The target is ferrous iron transport protein A (FeoA) from Myxococcia, a small protein of the bacterial system that takes up ferrous iron; the sequence used here may be a single domain of it. The structures and the rankings below are all computed predictions, and none of them comes from a measurement. The binder is an antibody Fv, with residues numbered sequentially along each chain as shown.

Target sequence: MPSASDSSAPTVALDSLRAGERAVIATVEAEGALAQRLADLGFLPGTPISLLRRAPLGDPISFWLRGCELCLRGREARTVRVLRS

Starting design, heavy chain then light chain: VH: EVQLVESGGGLVQPGGSLRLSCAASGFTFSIPSMHWVRQAPGKGLEWVGALIGPDIFKYNSNLKSRFTISRDTSKNTVYLQMNSLRAEDTAVYYCARDDFEQNWNAFAYWGQGTLVTVSS VL: DIQMTQSPSSLSASVGDRVTITCRASESISDWLSWYQQKPGKAPKLLIYNANTLQSGVPSRFSGSGSGTDFTLTISSLQPEDFATYYCKQDITAPYTFGQGTKVEIK

The site combines a helical face (A33, L34, Q36, R37, D40, L41), a strand (C68 to C71), nearby loops that include R66 and G67, and a charged patch of R73, R75 and E76. In the starting design, the heavy chain covers the strand side: W104 lies against the target's L41 and L70, D55 forms a salt bridge with R66, and K58 forms one with D40. The light chain covers the helix and the arginines: D31 pairs with the target's R73 and R75, W32 rests on R37, R73 and E76, and I92 sits on A33 and R37. Each mutant below is built on the template, meaning the best design so far, and ranks higher or lower than it by predicted binding.

The first mutant carries light-chain S30D + I92T, and it ranks higher than the template. Residue 30 is in the first light-chain loop, where serine hydrogen-bonds to the target's R75; aspartate makes a salt bridge there instead. Residue 92, in the third loop, keeps its contact with the target's A33 but gives up R37. The added negative charge facing an arginine probably helps, though the two replacements are not separated. Both are carried forward.

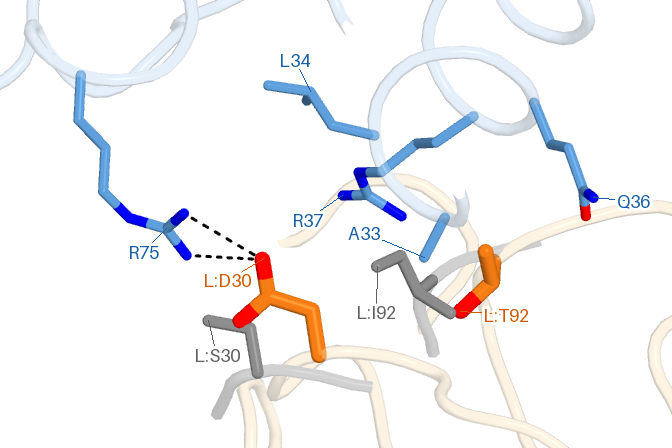
Light-chain S30D and I92T near the target's A33, R37 and R75, with the old side chains gray, the new ones orange and the target's residues blue. Throughout, dashed lines are the polar contacts of just the one model drawn; some don't hold up in repeat predictions, and the text doesn't count them.

Next comes heavy-chain P54N + light-chain D31E, a mutant that again ranks higher. In the second heavy-chain loop, P54 rests on the target's R66, while N54 hydrogen-bonds to that residue's backbone through its side chain. Light-chain E31 keeps the salt bridges to the target's R73 and R75 but comes near E76, which has the same charge. Light-chain D30 loses its salt bridge with R75. Since the light-chain contacts look mixed, the polar N54 may be the useful part, but nothing isolates it. Both replacements join the template.

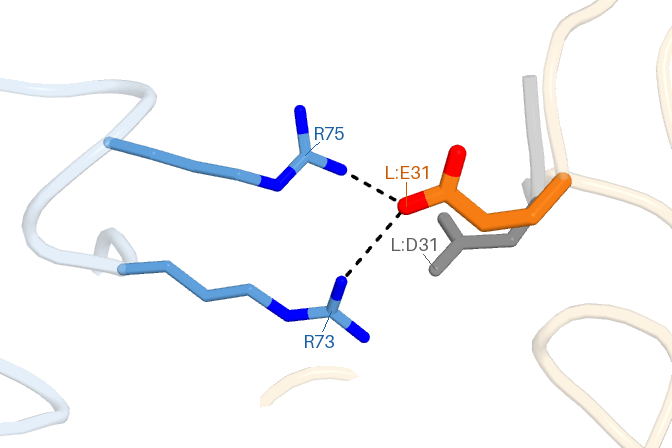
Light-chain D31E beside the target's R73 and R75.

Heavy-chain G53K + light-chain Y96F ranks far lower. G53, in the second heavy-chain loop, only grazes the target's C68; K53 reaches L41 and R66 and hydrogen-bonds to the backbone of L65. On the light chain, Y96 hydrogen-bonds to the target's D40, and F96 merely skims it. Heavy-chain K58 also loses its packing against D40, so new contacts at 53 come with weaker ones around D40. The missing tyrosine hydroxyl is a likely cost, but the lysine could matter as much. The template is unchanged.

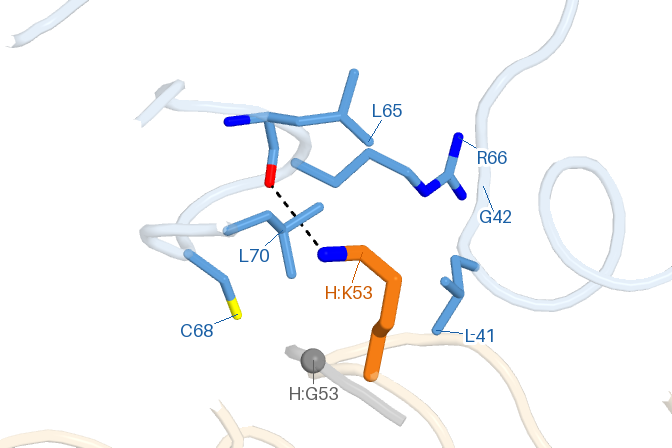
Heavy-chain G53K near the target's L41, L65, R66 and C68.

The mutant with heavy-chain N54P + light-chain T92L ranks far lower too. Proline at 54 goes back to resting on the target's R66 and loses the hydrogen bond to its backbone. L92 touches both A33 and R37 of the target, where T92 touches only A33. Meanwhile light-chain W32 comes away from the target's A33 and L34, though it gains E76. The bulkier leucine may be pushing its neighbor aside. Neither replacement is kept.

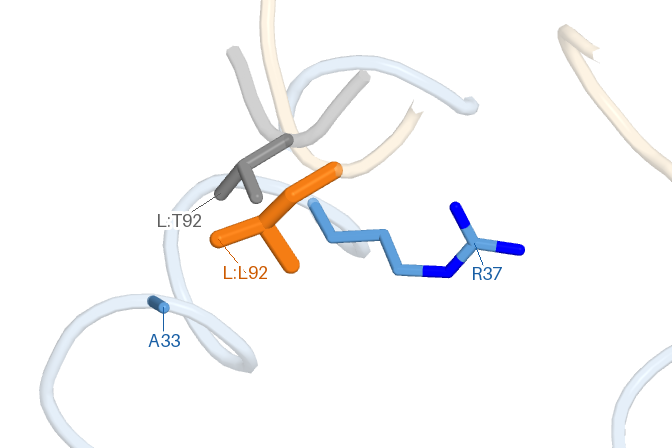
Light-chain T92L with the target's A33 and R37.

With heavy-chain G53S + light-chain T92S, the ranking is once more far lower. S53 has only fleeting contact with the target's R66 and C68. S92 loses the firm contact that T92 has with A33, and light-chain T93 and Y96 both lose their hydrogen bonds to the target's D40. Heavy-chain P32 settles on C68, a small gain beside those losses. Serine lacks threonine's methyl group, which may leave A33 poorly covered, but the change at 53 is not ruled out. The template stays as it is.

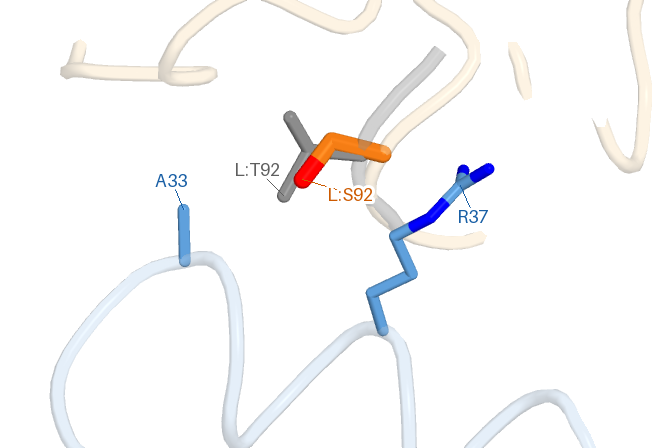
Light-chain T92S with the target's A33 and R37.

Heavy-chain E101H + light-chain E31D + light-chain W32F ranks higher than the template. In the third heavy-chain loop, residue 101 has only slight contact before and after, now with the target's P60 as well as C71. Light-chain D31 keeps both salt bridges, to the target's R73 and R75, without crowding E76. F32 covers A33, L34, R37 and E76, one residue more than W32 does. Light-chain D30 regains its salt bridge with R75, and heavy-chain N103 gains a hydrogen bond to R37. Relief of like charge near E76 is a reasonable explanation, though three replacements share the result. All three are carried forward, which returns light-chain 31 to its starting residue.

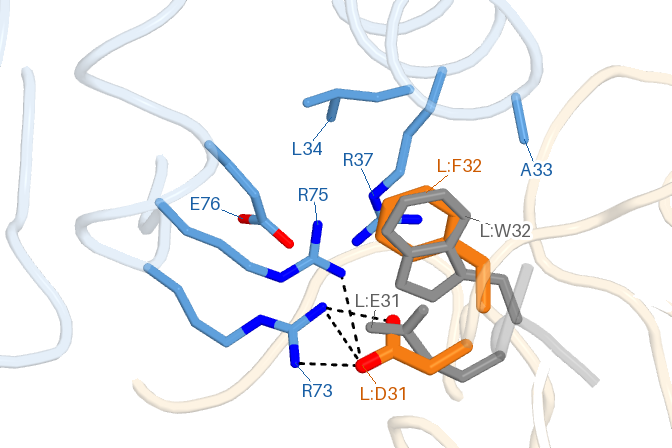
Light-chain E31D and W32F among the target's A33, L34, R37, R73, R75 and E76.

Light-chain E27S + F32P is the next mutant, and it ranks far lower. E27 only brushes the target's Q36, and S27 has no lasting contact. At 32, proline holds on to R37 but loses A33, L34 and E76. Around it, heavy-chain W104 loses its backbone hydrogen bond to the target's R37, and light-chain T93 loses its bond to D40. Proline has no aromatic ring to cover this surface, which probably explains much of the drop. The template remains in place.

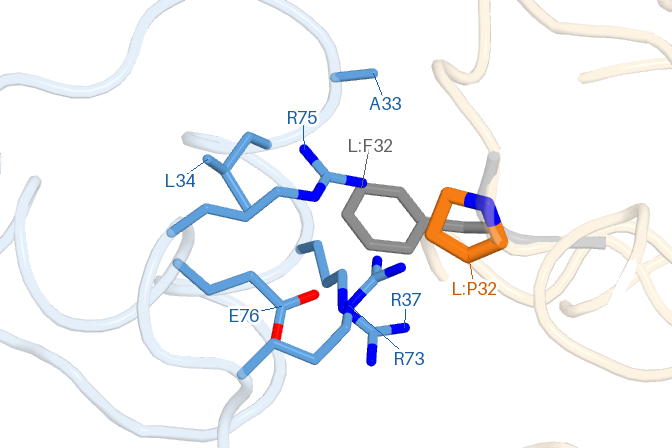
Light-chain F32P among the target's A33, L34, R37 and E76.

Heavy-chain I31W + light-chain D30W + light-chain T92W puts three tryptophans at the interface edge, and the mutant ranks far lower. The predicted placement is too uncertain for its contacts to be read, so they cannot explain the result. What can be said is that the template's D30 forms a salt bridge with the target's R75, and tryptophan has no charge to replace it. None of the three is adopted.

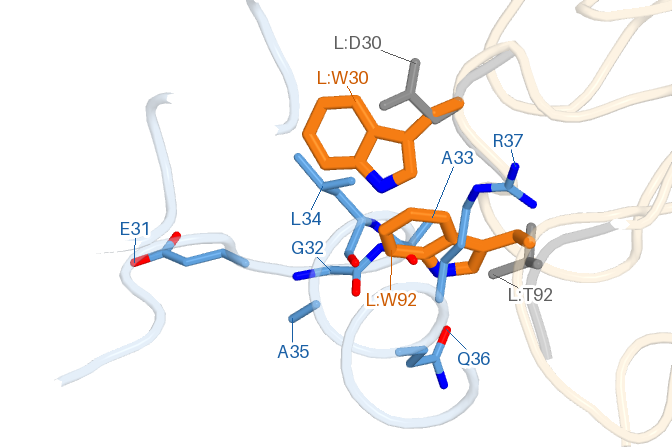
Light-chain D30W and T92W laid onto the earlier design's pose, near the target's A33, L34 and R37.

Heavy-chain S30T + light-chain I29L ranks level with the template. Heavy-chain residue 30 has no lasting contact with the target as either serine or threonine, and light-chain residue 29 grazes A33 as either isoleucine or leucine. A backbone hydrogen bond appears between heavy-chain F100 and the target's C71, with no visible benefit. Both replacements are conservative and lie away from the main contacts, which fits the flat outcome. The template is kept.

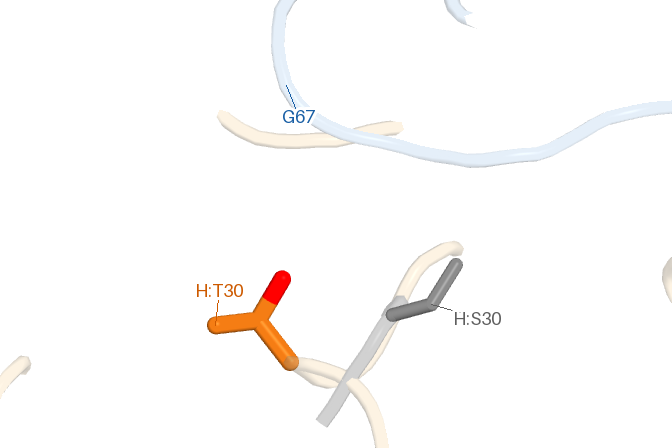
Heavy-chain S30T near the target's G67, with the old binder laid onto the new pose.

Light-chain F32E + T93F ranks far lower, even though E32 forms salt bridges with the target's R37 and R73. That glutamate also sits near E76, which repels it, and no longer covers A33 or L34. F93 touches A33 and Q36 but cannot make the hydrogen bond that T93 makes to the target's D40. The new charge pairs apparently do not make up for the lost aromatic cover, though F93 may share the blame. The template carries on unaltered.

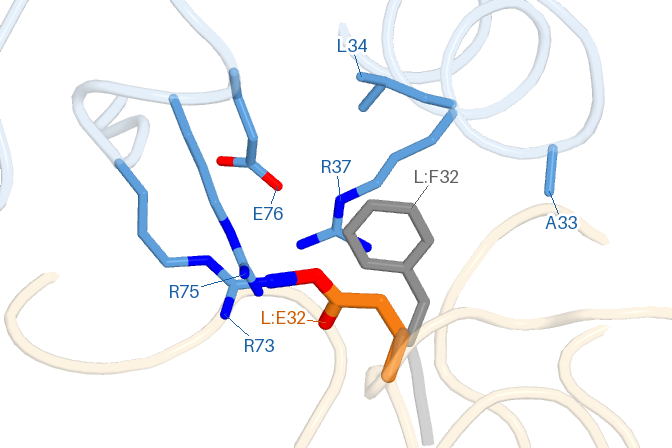
Light-chain F32E among the target's A33, L34, R37, R73 and E76.

A mutant with heavy-chain I56Y + F100L ranks lower. In the second loop, I56 rests on the target's R66; Y56 spreads over L41, G42 and R66 and hydrogen-bonds to the backbone of D40. L100 keeps the contact with E69. Elsewhere, heavy-chain D55 loses its salt bridge with R66, and N103 loses its hydrogen bond to R37. The larger tyrosine may disturb the neighboring aspartate, so that its own contacts come at a price. Neither replacement is taken up.

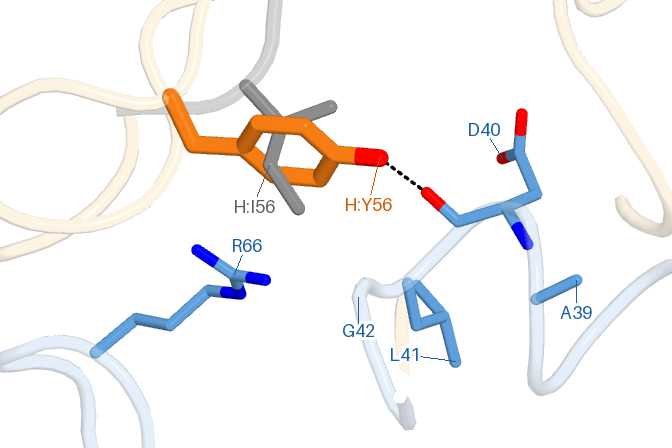
Heavy-chain I56Y near the target's D40, L41, G42 and R66.

Heavy-chain I31F + light-chain N50Y leaves the ranking about the same. F31 just reaches the target's G67 and C68, where I31 has no lasting contact. In the second light-chain loop, Y50 rests on R73 much as N50 does. With so little altered at the interface, a level result is unsurprising. The template is retained.

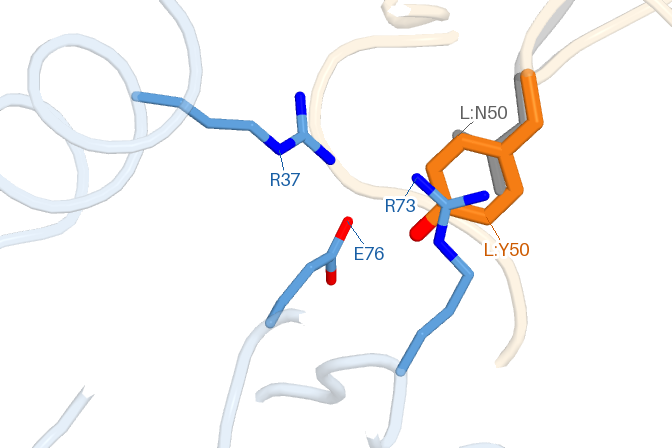
Light-chain N50Y near the target's R37, R73 and E76.

Light-chain F32M + T92I ranks lower. M32 still touches the target's R37 and E76 but leaves A33 and L34. I92 covers A33 and adds R37, and light-chain T93 shifts onto the same two residues. Heavy-chain N103 and W104 both lose their hydrogen bonds to R37. Methionine is greasy but not aromatic, and it may cover the helix less well; I92 could contribute too. The template holds.

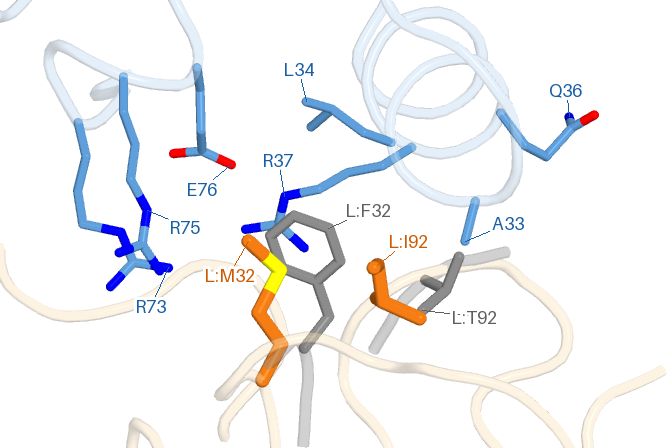
Light-chain F32M and T92I among the target's A33, L34, R37 and E76.

Heavy-chain D55W + light-chain D31P + light-chain N50Y ranks far lower. W55 lies on the target's G42 and R66 but ends the salt bridge with R66. P31 has no lasting contact, so the salt bridges to R73 and R75 go, and light-chain D30 loses its own with R75. Y50 gains hydrogen bonds to R37 and E76. Losing acids that face arginines is the likeliest cause, especially as N50Y appears in an earlier mutant that ranks level. The template is not altered.

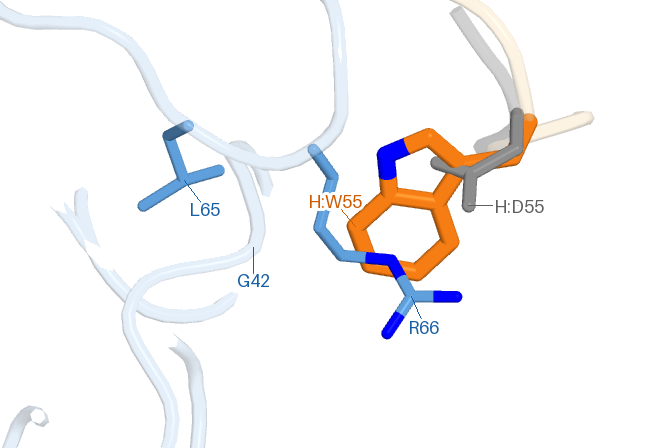
Heavy-chain D55W near the target's G42, L65 and R66.

Heavy-chain G53P + light-chain A94G ranks lower. P53 gains contact with the target's L41, and G94 keeps the backbone hydrogen bond to D40. Heavy-chain N54 turns toward R66, while D55 loses its salt bridge with that arginine and I56 loses its packing there. A side chain at this glycine may upset the loop around it, though A94G is not excluded. Both replacements are dropped.

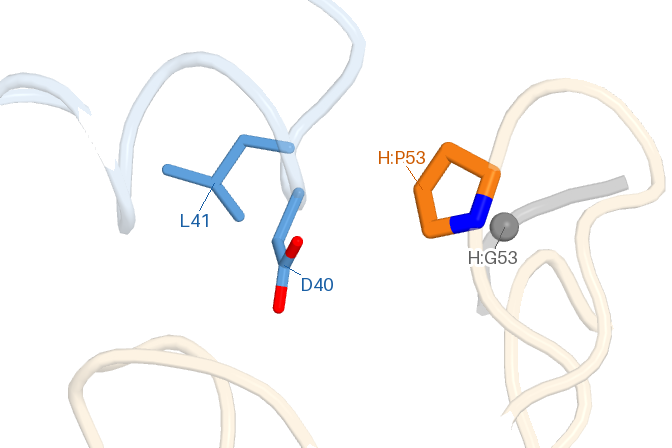
Heavy-chain G53P near the target's D40 and L41, with the old binder laid onto the new pose.

Light-chain T93N + Y96K ranks lower as well. N93 hydrogen-bonds to the target's Q36 instead of D40, while K96 trades tyrosine's hydrogen bond to D40 for a salt bridge. Heavy-chain K58 loses its packing against the same aspartate. Two lysines may compete for D40, but the contacts do not settle the matter. The template stands.

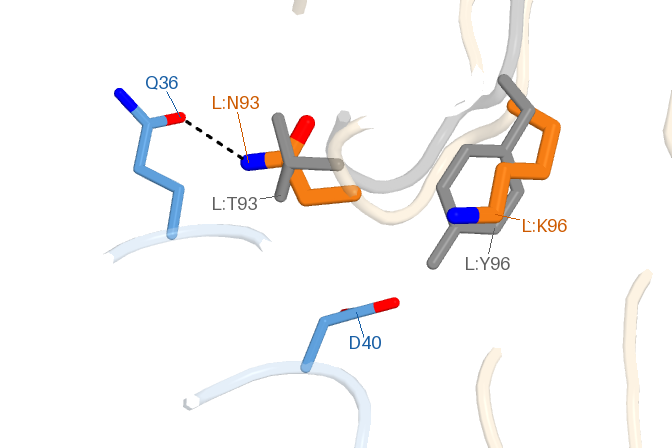
Light-chain T93N and Y96K with the target's Q36 and D40.

The overall best is therefore the mutant with heavy-chain E101H + light-chain E31D + light-chain W32F. Against the starting design it carries heavy-chain P54N + E101H and light-chain S30D + W32F + I92T, and it ranks far higher, with a confidently predicted interface.

Final design, heavy chain then light chain: VH: EVQLVESGGGLVQPGGSLRLSCAASGFTFSIPSMHWVRQAPGKGLEWVGALIGNDIFKYNSNLKSRFTISRDTSKNTVYLQMNSLRAEDTAVYYCARDDFHQNWNAFAYWGQGTLVTVSS VL: DIQMTQSPSSLSASVGDRVTITCRASESIDDFLSWYQQKPGKAPKLLIYNANTLQSGVPSRFSGSGSGTDFTLTISSLQPEDFATYYCKQDTTAPYTFGQGTKVEIK

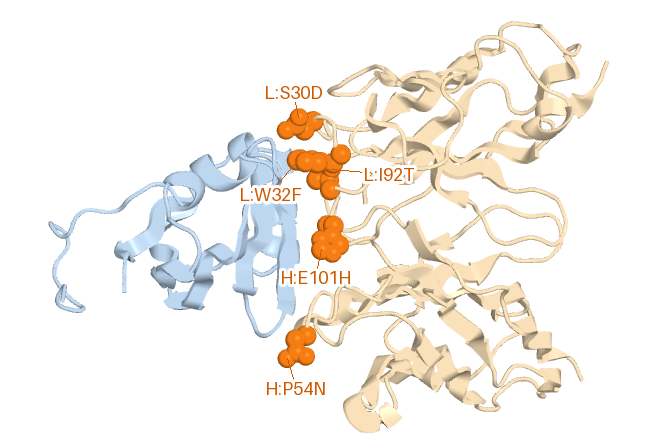
The whole final complex, target pale blue and binder pale orange, with the side chains that differ from the start as orange spheres.

For this target, the predictions favor acids facing its arginines: light-chain D30 and D31 toward R73 and R75, and heavy-chain D55 toward R66. Light-chain 32 favors an aromatic residue over the helix and E76; proline, glutamate and methionine all rank lower there, each alongside another replacement. Light-chain 92 favors threonine, as serine, leucine, isoleucine and tryptophan all appear in lower-ranking mutants. Around the target's D40, the best design keeps light-chain T93 and Y96 with heavy-chain K58, and the mutants that change T93 or Y96 rank lower.

Heavy-chain 53 is best left as glycine, since lysine, serine and proline all accompany a lower rank, and asparagine looks preferable to proline at 54. Heavy-chain W104, never replaced, covers L41 and L70 and is worth keeping. Heavy-chain 30 and light-chain 29 and 50 appear tolerant but offer little gain. What to avoid is trading an established salt bridge or aromatic contact for extra bulk: several mutants gain contacts and still rank lower. Most of these lessons come from paired replacements, so single ones would be the way to test them.